Q: The target is an SH3 domain-containing protein from Hyphomicrobiales.

Target sequence: MLYVFPPGTSATVIADYARPYPDPIRVRAGEAVVPDAERTRATDFLGWTWCTGPDGRCGWVPNAWMRADADGVMRMIRDFAALEHDVRRGDRAILHFSESGFVFASVRGEAAWIPDAVLELDGGRTGAGESSVRRGG

Starting nanobody, numbered sequentially: EVQLVESGGGLVQAGESLRLSCAASGSGFIIYFMGWYRQPPGKQREGVAAISHLSSTDYAESVKGRFAISKANAKNTVYLQMNSLRPEDTAVYYCKVFTLSPSYWGQGTQVTVSS

Computed backbone of the complex, before any changes:
Amino acid sequence: MLYVFPPGTSATVIADYARPYPDPIRVRAGEAVVPDAERTRATDFLGWTWCTGPDGRCGWVPNAWMRADADGVMRMIRDFAALEHDVRRGDRAILHFSESGFVFASVRGEAAWIPDAVLELDGGRTGAGESSVRRGG
Amino acid sequence: EVQLVESGGGLVQAGESLRLSCAASGSGFIIYFMGWYRQPPGKQREGVAAISHLSSTDYAESVKGRFAISKANAKNTVYLQMNSLRPEDTAVYYCKVFTLSPSYWGQGTQVTVSS
């Protein structure tokens, strides 16, 4: 479920993380995506589905950001770009919003996804603590 | 590699409460979600609740308002408070830990709710 951080929320990276996909799926609202149920099940990435977009790029798409239309075609309900950060322990992040365990955040002036598991909110508190995540896929 | 220790299952009357816990231990892992699944008699395993490192939660519709998931990150431990239990909640409850790759299952704990 989407959670929007208060403006200026900052965090520190507490573990190195390298993005697994250098050129992943990028799609706009209304575009069709093709889910891969076998790959999705095999990796078991909670709240995400492995999809192929219209241009052949693949990647994990949030379950909550797509819906089947009347013909059973899965379509995006908002724009989505799957690119993730490469980060190292000690990097600073400004957090914008989160979805199913990932945070869309700015690091060194670039915005991309990062797992919330590698972040610690500055000040040592659970400032975003209560979750508004309501549904997974 | 991750090892899971589950506890808290049992037999209770409808309307009563139980609290499940699951502690993850091991080395070389980063946990991004911890959660609970259940398998009712004769049915497929289904998701119940999950919580992320920064405390994003997700609940099945059938348990919203009755079950509460929480965690102690320093102990890599997740808890499921199950209130107002119903006979339909009877199932084997499995802890699941999602690392960045792979995920790990507990061995399961039986919860039986008699009418």

A: All structures and binding outcomes here are computed, not measured.

Q: The first round puts glycine in place of Leu54, in the binder's CDR2. Leucine rests against target Asp116 and hydrogen-bonds to it through its backbone. What happens?

A: The variant ranks lower than the starting design and has no reliable pose. Glycine probably gives up useful packing and loosens the loop.

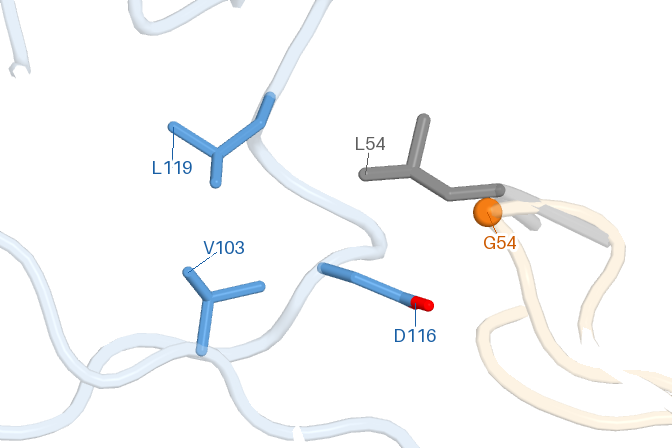
Glycine in place of Leu54 near target Val103, Asp116 and Leu119, with the old side chain gray, the new residue orange and the target blue. Only one of the repeated predictions is pictured each time, with dashes for its possible hydrogen bonds; only those that persist from model to model count as bonds in the text.

Q: Next come lysine in place of Asp58 in CDR2 and leucine in place of Phe98 in CDR3. Asp58 has no lasting contact, and Phe98 only grazes target Asp44.

A: This pair is expected to reduce affinity. No dependable pose emerges, and such sparse original contacts do little to explain why.

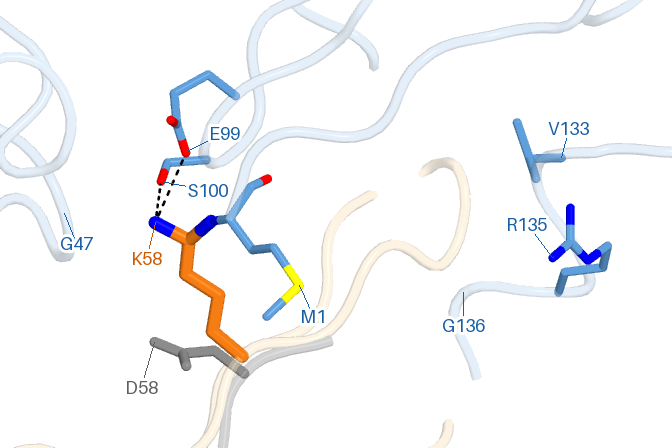
Lysine in place of Asp58, near target Gly47, Glu99 and Ser100.

Q: What about tyrosine in place of His53 with threonine in place of Ser56, both in CDR2? His53 lies against target Asp116 and Ala117 and hydrogen-bonds to the Leu119 backbone. Ser56 just brushes target Ser98.

A: The design ranks worse, and its placement is uncertain. Tyrosine may be unable to reproduce histidine's backbone bond, though threonine could also contribute.

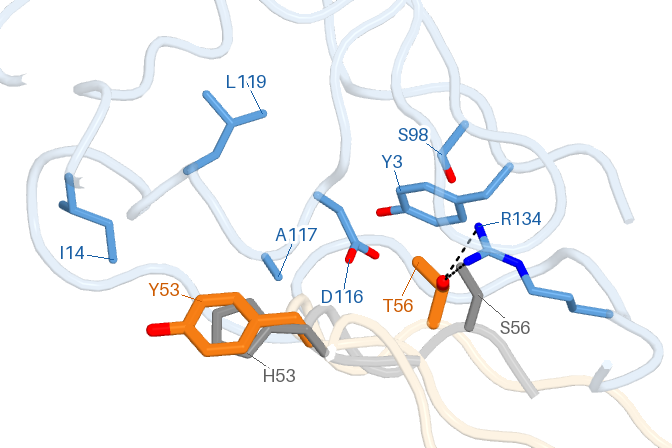
Tyrosine in place of His53 and threonine in place of Ser56, near target Ser98, Asp116 and Leu119.

Q: Ser52 in CDR2 hydrogen-bonds to target Asp116. How does isoleucine in place of Ser52 fare?

A: It is expected to be a weaker binder, with no trustworthy pose. Isoleucine lacks the hydroxyl and probably presses nonpolar bulk against the carboxylate.

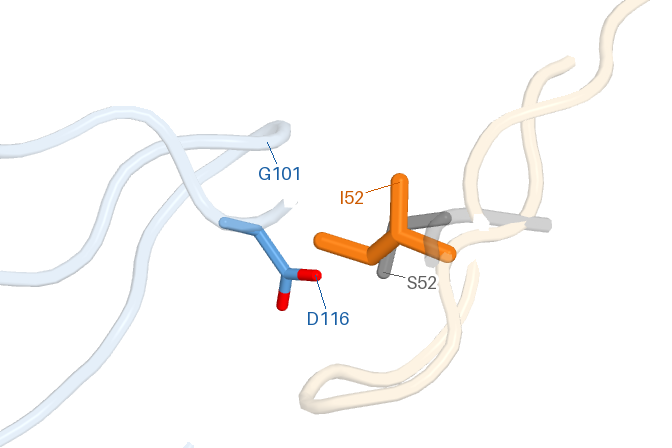
Isoleucine in place of Ser52, near target Gly101 and Asp116.

Q: Now take histidine in place of Tyr32 in CDR1, with asparagine in place of Ser56. Tyr32 leans on target Phe45, while Ser56 hardly reaches target Ser98.

A: The pair ranks far higher and becomes the incumbent, the best design so far. His32 hydrogen-bonds to the target's Gly101 backbone and nestles against Phe102, Pro115 and Ala117. Asn56 bonds to the backbone of target Met1, Glu99, Ser100 and Gly101. Binder Ala50 also meets target Leu46, although binder Asp58 now lies near the like-charged Glu99. Both new side chains seem suited to exposed backbone, but this round cannot divide the credit.

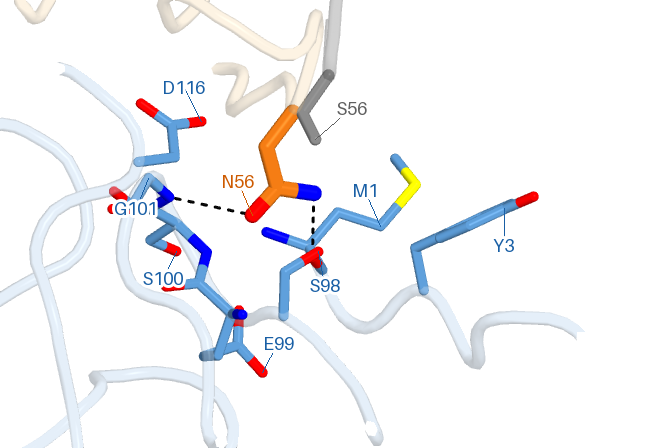
Asparagine in place of Ser56, near target Met1, Glu99, Ser100 and Gly101.

Q: The next round has phenylalanine in place of Leu54 and isoleucine in place of Thr57, also in CDR2. Leu54 still touches target Asp116, and Thr57 shares a backbone hydrogen bond with target Met1.

A: Together they are expected to enhance affinity, and both carry forward. Phe54 keeps the Asp116 contacts and reaches target Phe5, Val103, Leu119 and Leu121. Ile57 scarcely meets Met1, and the binder loses hydrogen bonds to that residue, while its framework Gln44 gains one to target Arg41. Covering a hydrophobic patch with the ring is a plausible reason, though neither substitution appears alone.

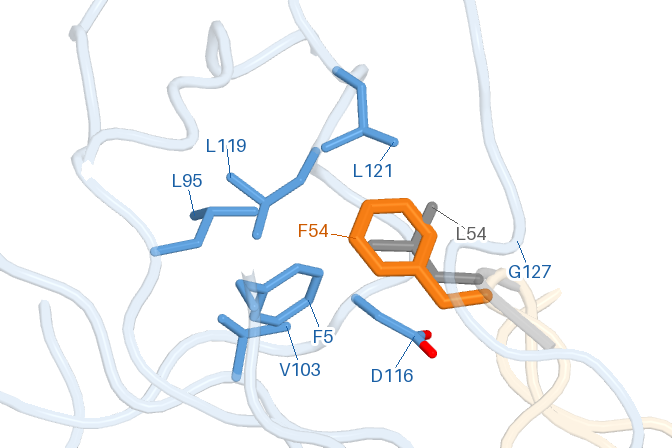
Phenylalanine in place of Leu54, near target Phe5, Val103, Leu119 and Leu121.

Q: What does lysine in place of His53 do, where histidine sits against target Asp116 and Ala117?

A: It ranks about the same, so the incumbent stays. Lysine keeps that packing, hydrogen-bonds to the target backbone at Ala117 and Leu119, and forms a salt bridge with Glu120. The costs of desolvating and ordering a flexible, charged chain may cancel those gains.

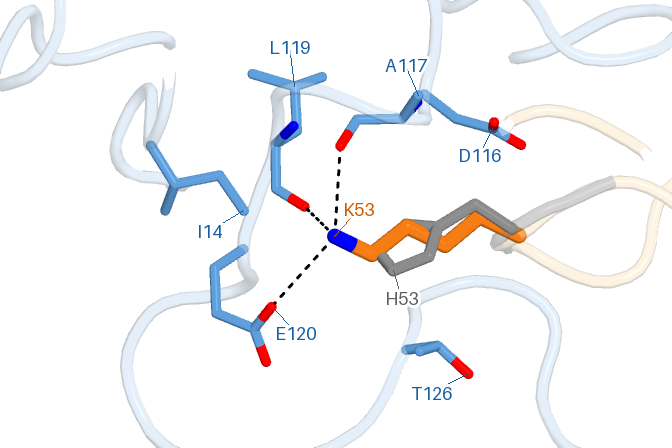
Lysine in place of His53, near target Ala117, Leu119 and Glu120.

Q: And phenylalanine in place of His53, against the same two target residues?

A: That is expected to be a much weaker binder. The ring still touches both, but binder Phe54 loses target Leu121, and binder Asn56 loses contacts with target Ser100 and Gly101. A new salt bridge from binder Arg45 to target Asp44 does not compensate. Position 53 seems to need a hydrogen-bond donor, and a nonpolar ring may unsettle its neighbors.

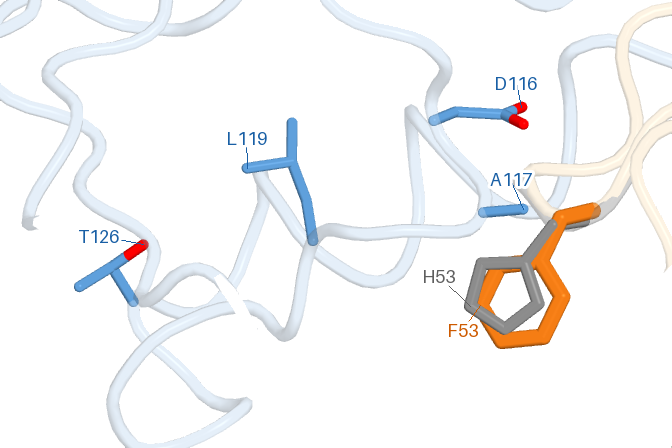
Phenylalanine in place of His53, near target Asp116, Ala117 and Leu119.

Q: Binder His32 bonds to the target's Gly101 backbone and touches Phe102, Pro115 and Ala117. What follows from lysine in place of His32?

A: The design ranks far lower and cannot be placed with confidence. A long, charged chain probably fits poorly in this partly nonpolar niche.

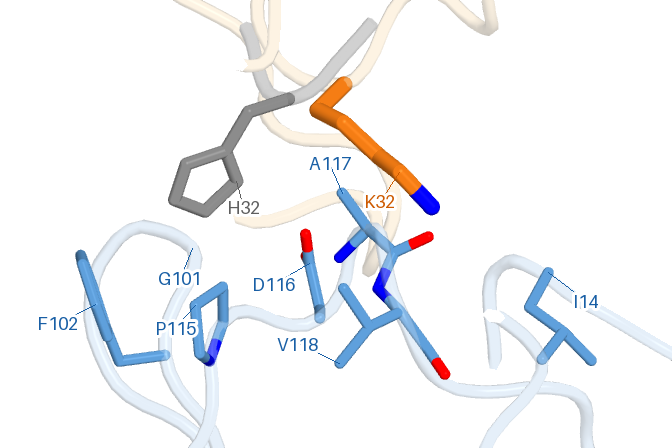
Lysine in place of His32, near target Gly101, Phe102 and Pro115.

Q: Consider valine in place of His32, at that same niche, with methionine in place of Phe54, whose ring covers the patch around target Val103 and Leu119.

A: A large reduction in affinity is expected. Val32 only skims target Pro115, Asp116 and Ala117, with no Gly101 bond. Met54 retains target Phe5, Asp116 and Leu121 but misses Val103 and Leu119. Both sites look underfilled, so either could be responsible.

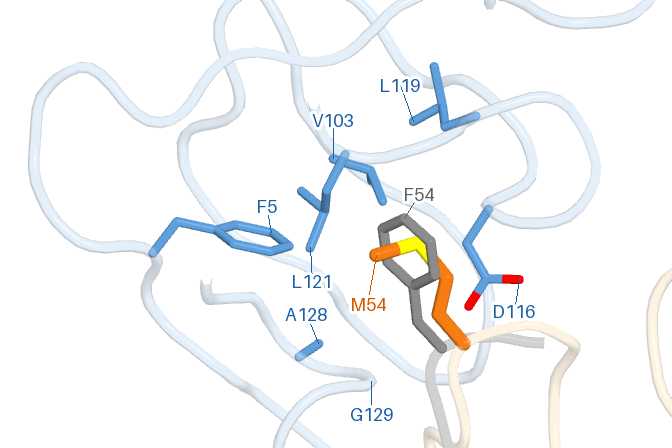
Methionine in place of Phe54, near target Phe5, Val103, Leu119 and Leu121.

Q: In the incumbent, binder Phe98 rests on target Phe45. How about arginine in place of Phe98?

A: It ranks better and is the new incumbent. Arg98 still lies on Phe45, and binder Leu100 gains target Ala117, while binder Lys96 loses a bond to the target's Thr43 backbone. Arginine can stack on aromatic rings and may suit the charge of nearby target Asp44, but the contacts do not settle the reason.

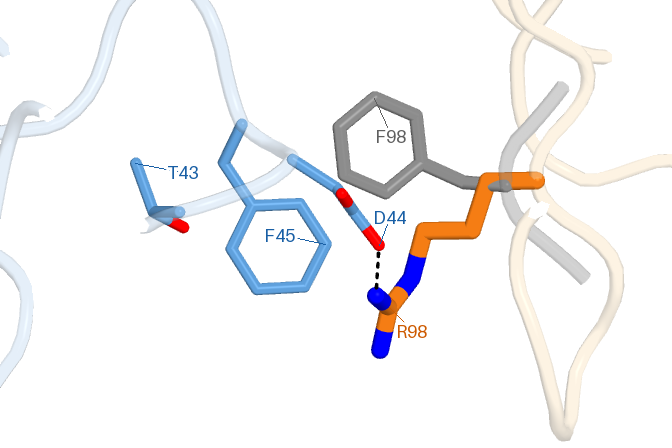
Arginine in place of Phe98, near target Thr43, Asp44 and Phe45.

Q: Tyrosine in place of His32 restores the starting residue where histidine bonds to target Gly101 and packs beside it. With what result?

A: The reversion ranks far worse. Tyrosine touches target Phe102, Pro115 and Ala117 but lacks the Gly101 bond, and binder Leu100 loses Ala117. This isolates histidine's contribution and suggests that ring packing alone is insufficient.

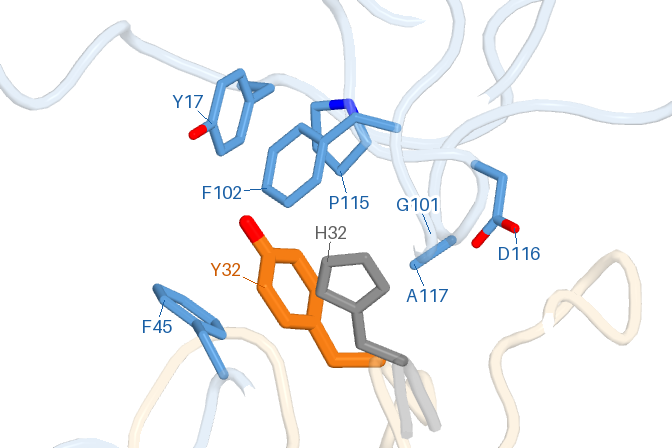
Tyrosine in place of His32, near target Gly101, Phe102, Pro115 and Ala117.

Q: What of leucine in place of Ile30 in CDR1, with aspartate in place of His32? Both old residues touch target Ala117, and histidine also holds Gly101, Phe102 and Pro115.

A: The variant is expected to be a far weaker binder. Leu30 makes only glancing contact with target Ala15 and Ala117. Asp32 keeps just Ala117 and sits near target Asp116, so charge repulsion may compound the lost contacts.

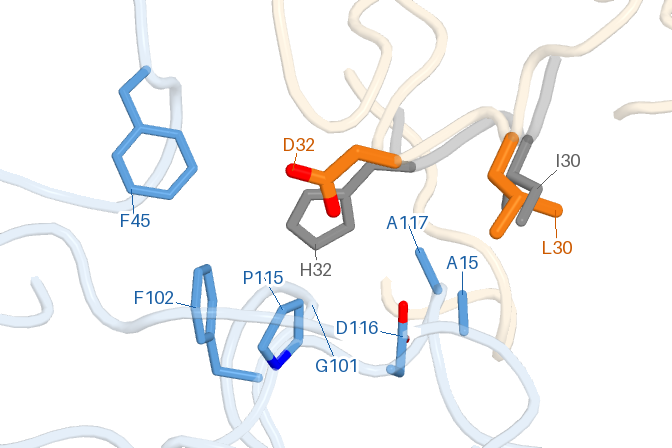
Leucine in place of Ile30 and aspartate in place of His32, near target Ala15, Asp116 and Ala117.

Q: Next are glutamate in place of Phe33 in CDR1 and serine in place of Lys96 in CDR3. Phe33 lies across target Phe45, Ser100, Gly101 and Phe102, and Lys96 forms a salt bridge with target Asp44.

A: They rank lower than the incumbent. Glu33 merely brushes target Phe45 and Leu46, and Ser96 has no stable partner. Losing the aromatic packing, the salt bridge or both could account for it.

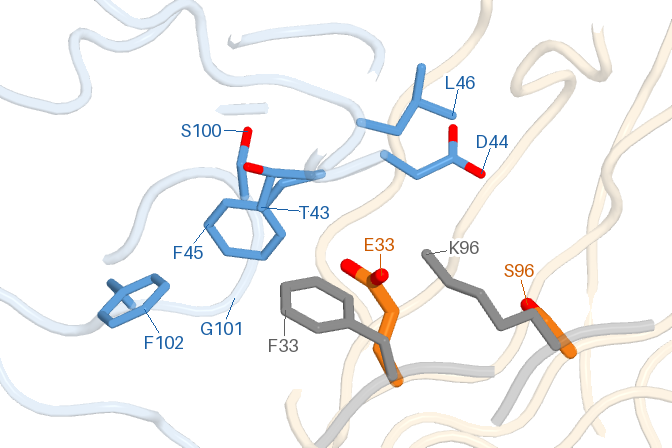
Glutamate in place of Phe33 and serine in place of Lys96, near target Asp44, Phe45 and Phe102.

Q: How does leucine in place of His32 do, in the niche between target Gly101, Phe102, Pro115 and Ala117?

A: Leucine is expected to reduce affinity. It touches only Ala117, which binder Leu100 no longer reaches. Hydrophobic bulk apparently cannot replace a flat ring that also hydrogen-bonds.

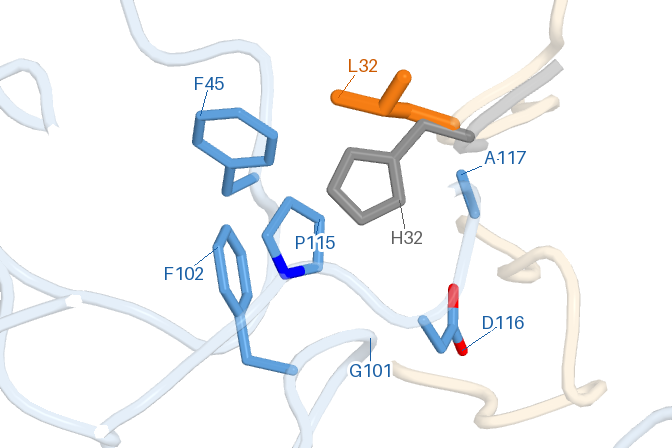
Leucine in place of His32, near target Gly101, Phe102 and Ala117.

Q: And tyrosine in place of Lys96, which both packs and pairs charges with target Asp44?

A: The ranking is essentially unchanged, and lysine stays. Tyrosine lies against Asp44 without a salt bridge, and the hydrogen bond from binder Tyr37 moves from the target's Asp44 backbone to that of Thr43. The charge pair therefore seems dispensable when packing remains.

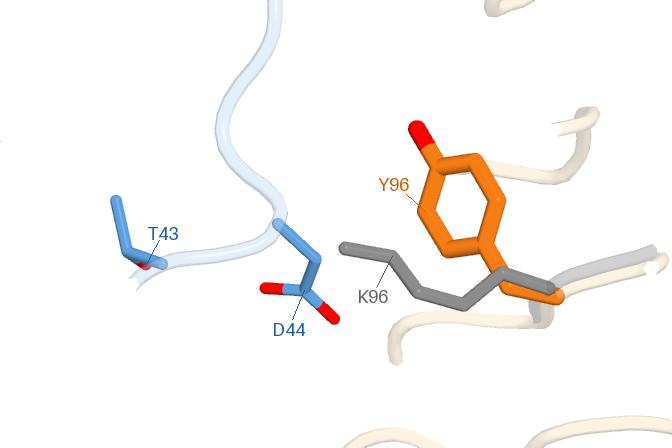
Tyrosine in place of Lys96, near target Thr43 and Asp44.

Q: Take tryptophan in place of Ile30 with leucine in place of Asn56. Ile30 touches target Ala117, and Asn56 hydrogen-bonds to target Ser98 and the backbone of Ser100 and Gly101.

A: This design ranks much lower, with no credible pose. Leucine cannot make the amide's bonds, and tryptophan may be too large, but their effects cannot be separated.

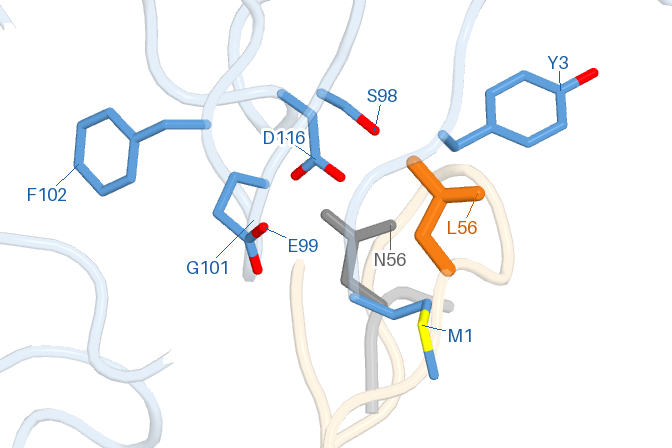
Leucine in place of Asn56, near target Ser98, Glu99 and Gly101.

Q: What about tryptophan in place of Ile57 with arginine in place of Leu100 in CDR3? Ile57 grazes target Met1, and Leu100 sits on target Pro115, Ala117 and Val118.

A: The pair is expected to reduce affinity sharply. The pose shifts, with Trp57 against target Met1 and Arg134, and Arg100 bonded to the target's Asp16 backbone. Binder His32 loses Gly101, Phe102 and Pro115. A charge at the nonpolar patch may displace the binder, though tryptophan could also pull it aside.

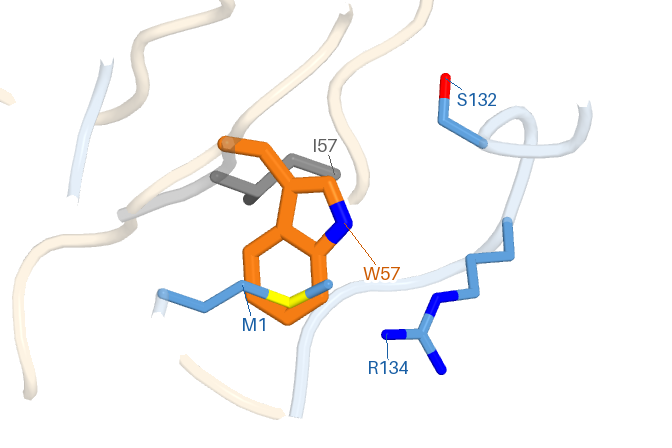
Tryptophan in place of Ile57, near target Met1, Ser132 and Arg134.

Q: Which design is best overall?

A: The incumbent carrying His32, Phe54, Asn56, Ile57 and Arg98. It ranks far higher than the start, and its interface is predicted with confidence.

Final sequence: EVQLVESGGGLVQAGESLRLSCAASGSGFIIHFMGWYRQPPGKQREGVAAISHFSNIDYAESVKGRFAISKANAKNTVYLQMNSLRPEDTAVYYCKVRTLSPSYWGQGTQVTVSS

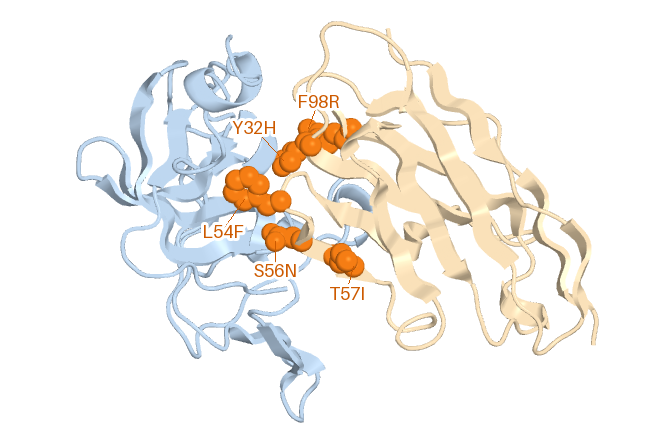
The final complex, with the target pale blue, the binder pale orange and the side chains that differ from the start as orange spheres.

Q: What does this target want from a binder?

A: The predictions most clearly favor histidine at binder position 32, bonding to the target's Gly101 backbone while packing beside Phe102 and Pro115. They also favor a small hydroxyl at 52 for target Asp116, histidine or lysine at 53, and arginine over phenylalanine at 98, against target Phe45. Position 96 accepts lysine or tyrosine.

Paired substitutions suggest, less firmly, an aromatic ring at 54 for the patch around target Val103 and Leu119, and an amide at 56 for the Ser100 and Gly101 backbone. They likewise support nonpolar packing from binder Ile30, Phe33 and Leu100.

The predictions disfavor every tested replacement for His32, along with isoleucine at 52, phenylalanine at 53 and glycine at 54. Charges on nonpolar patches and nonpolar residues where the target offers hydrogen bonds also look best avoided.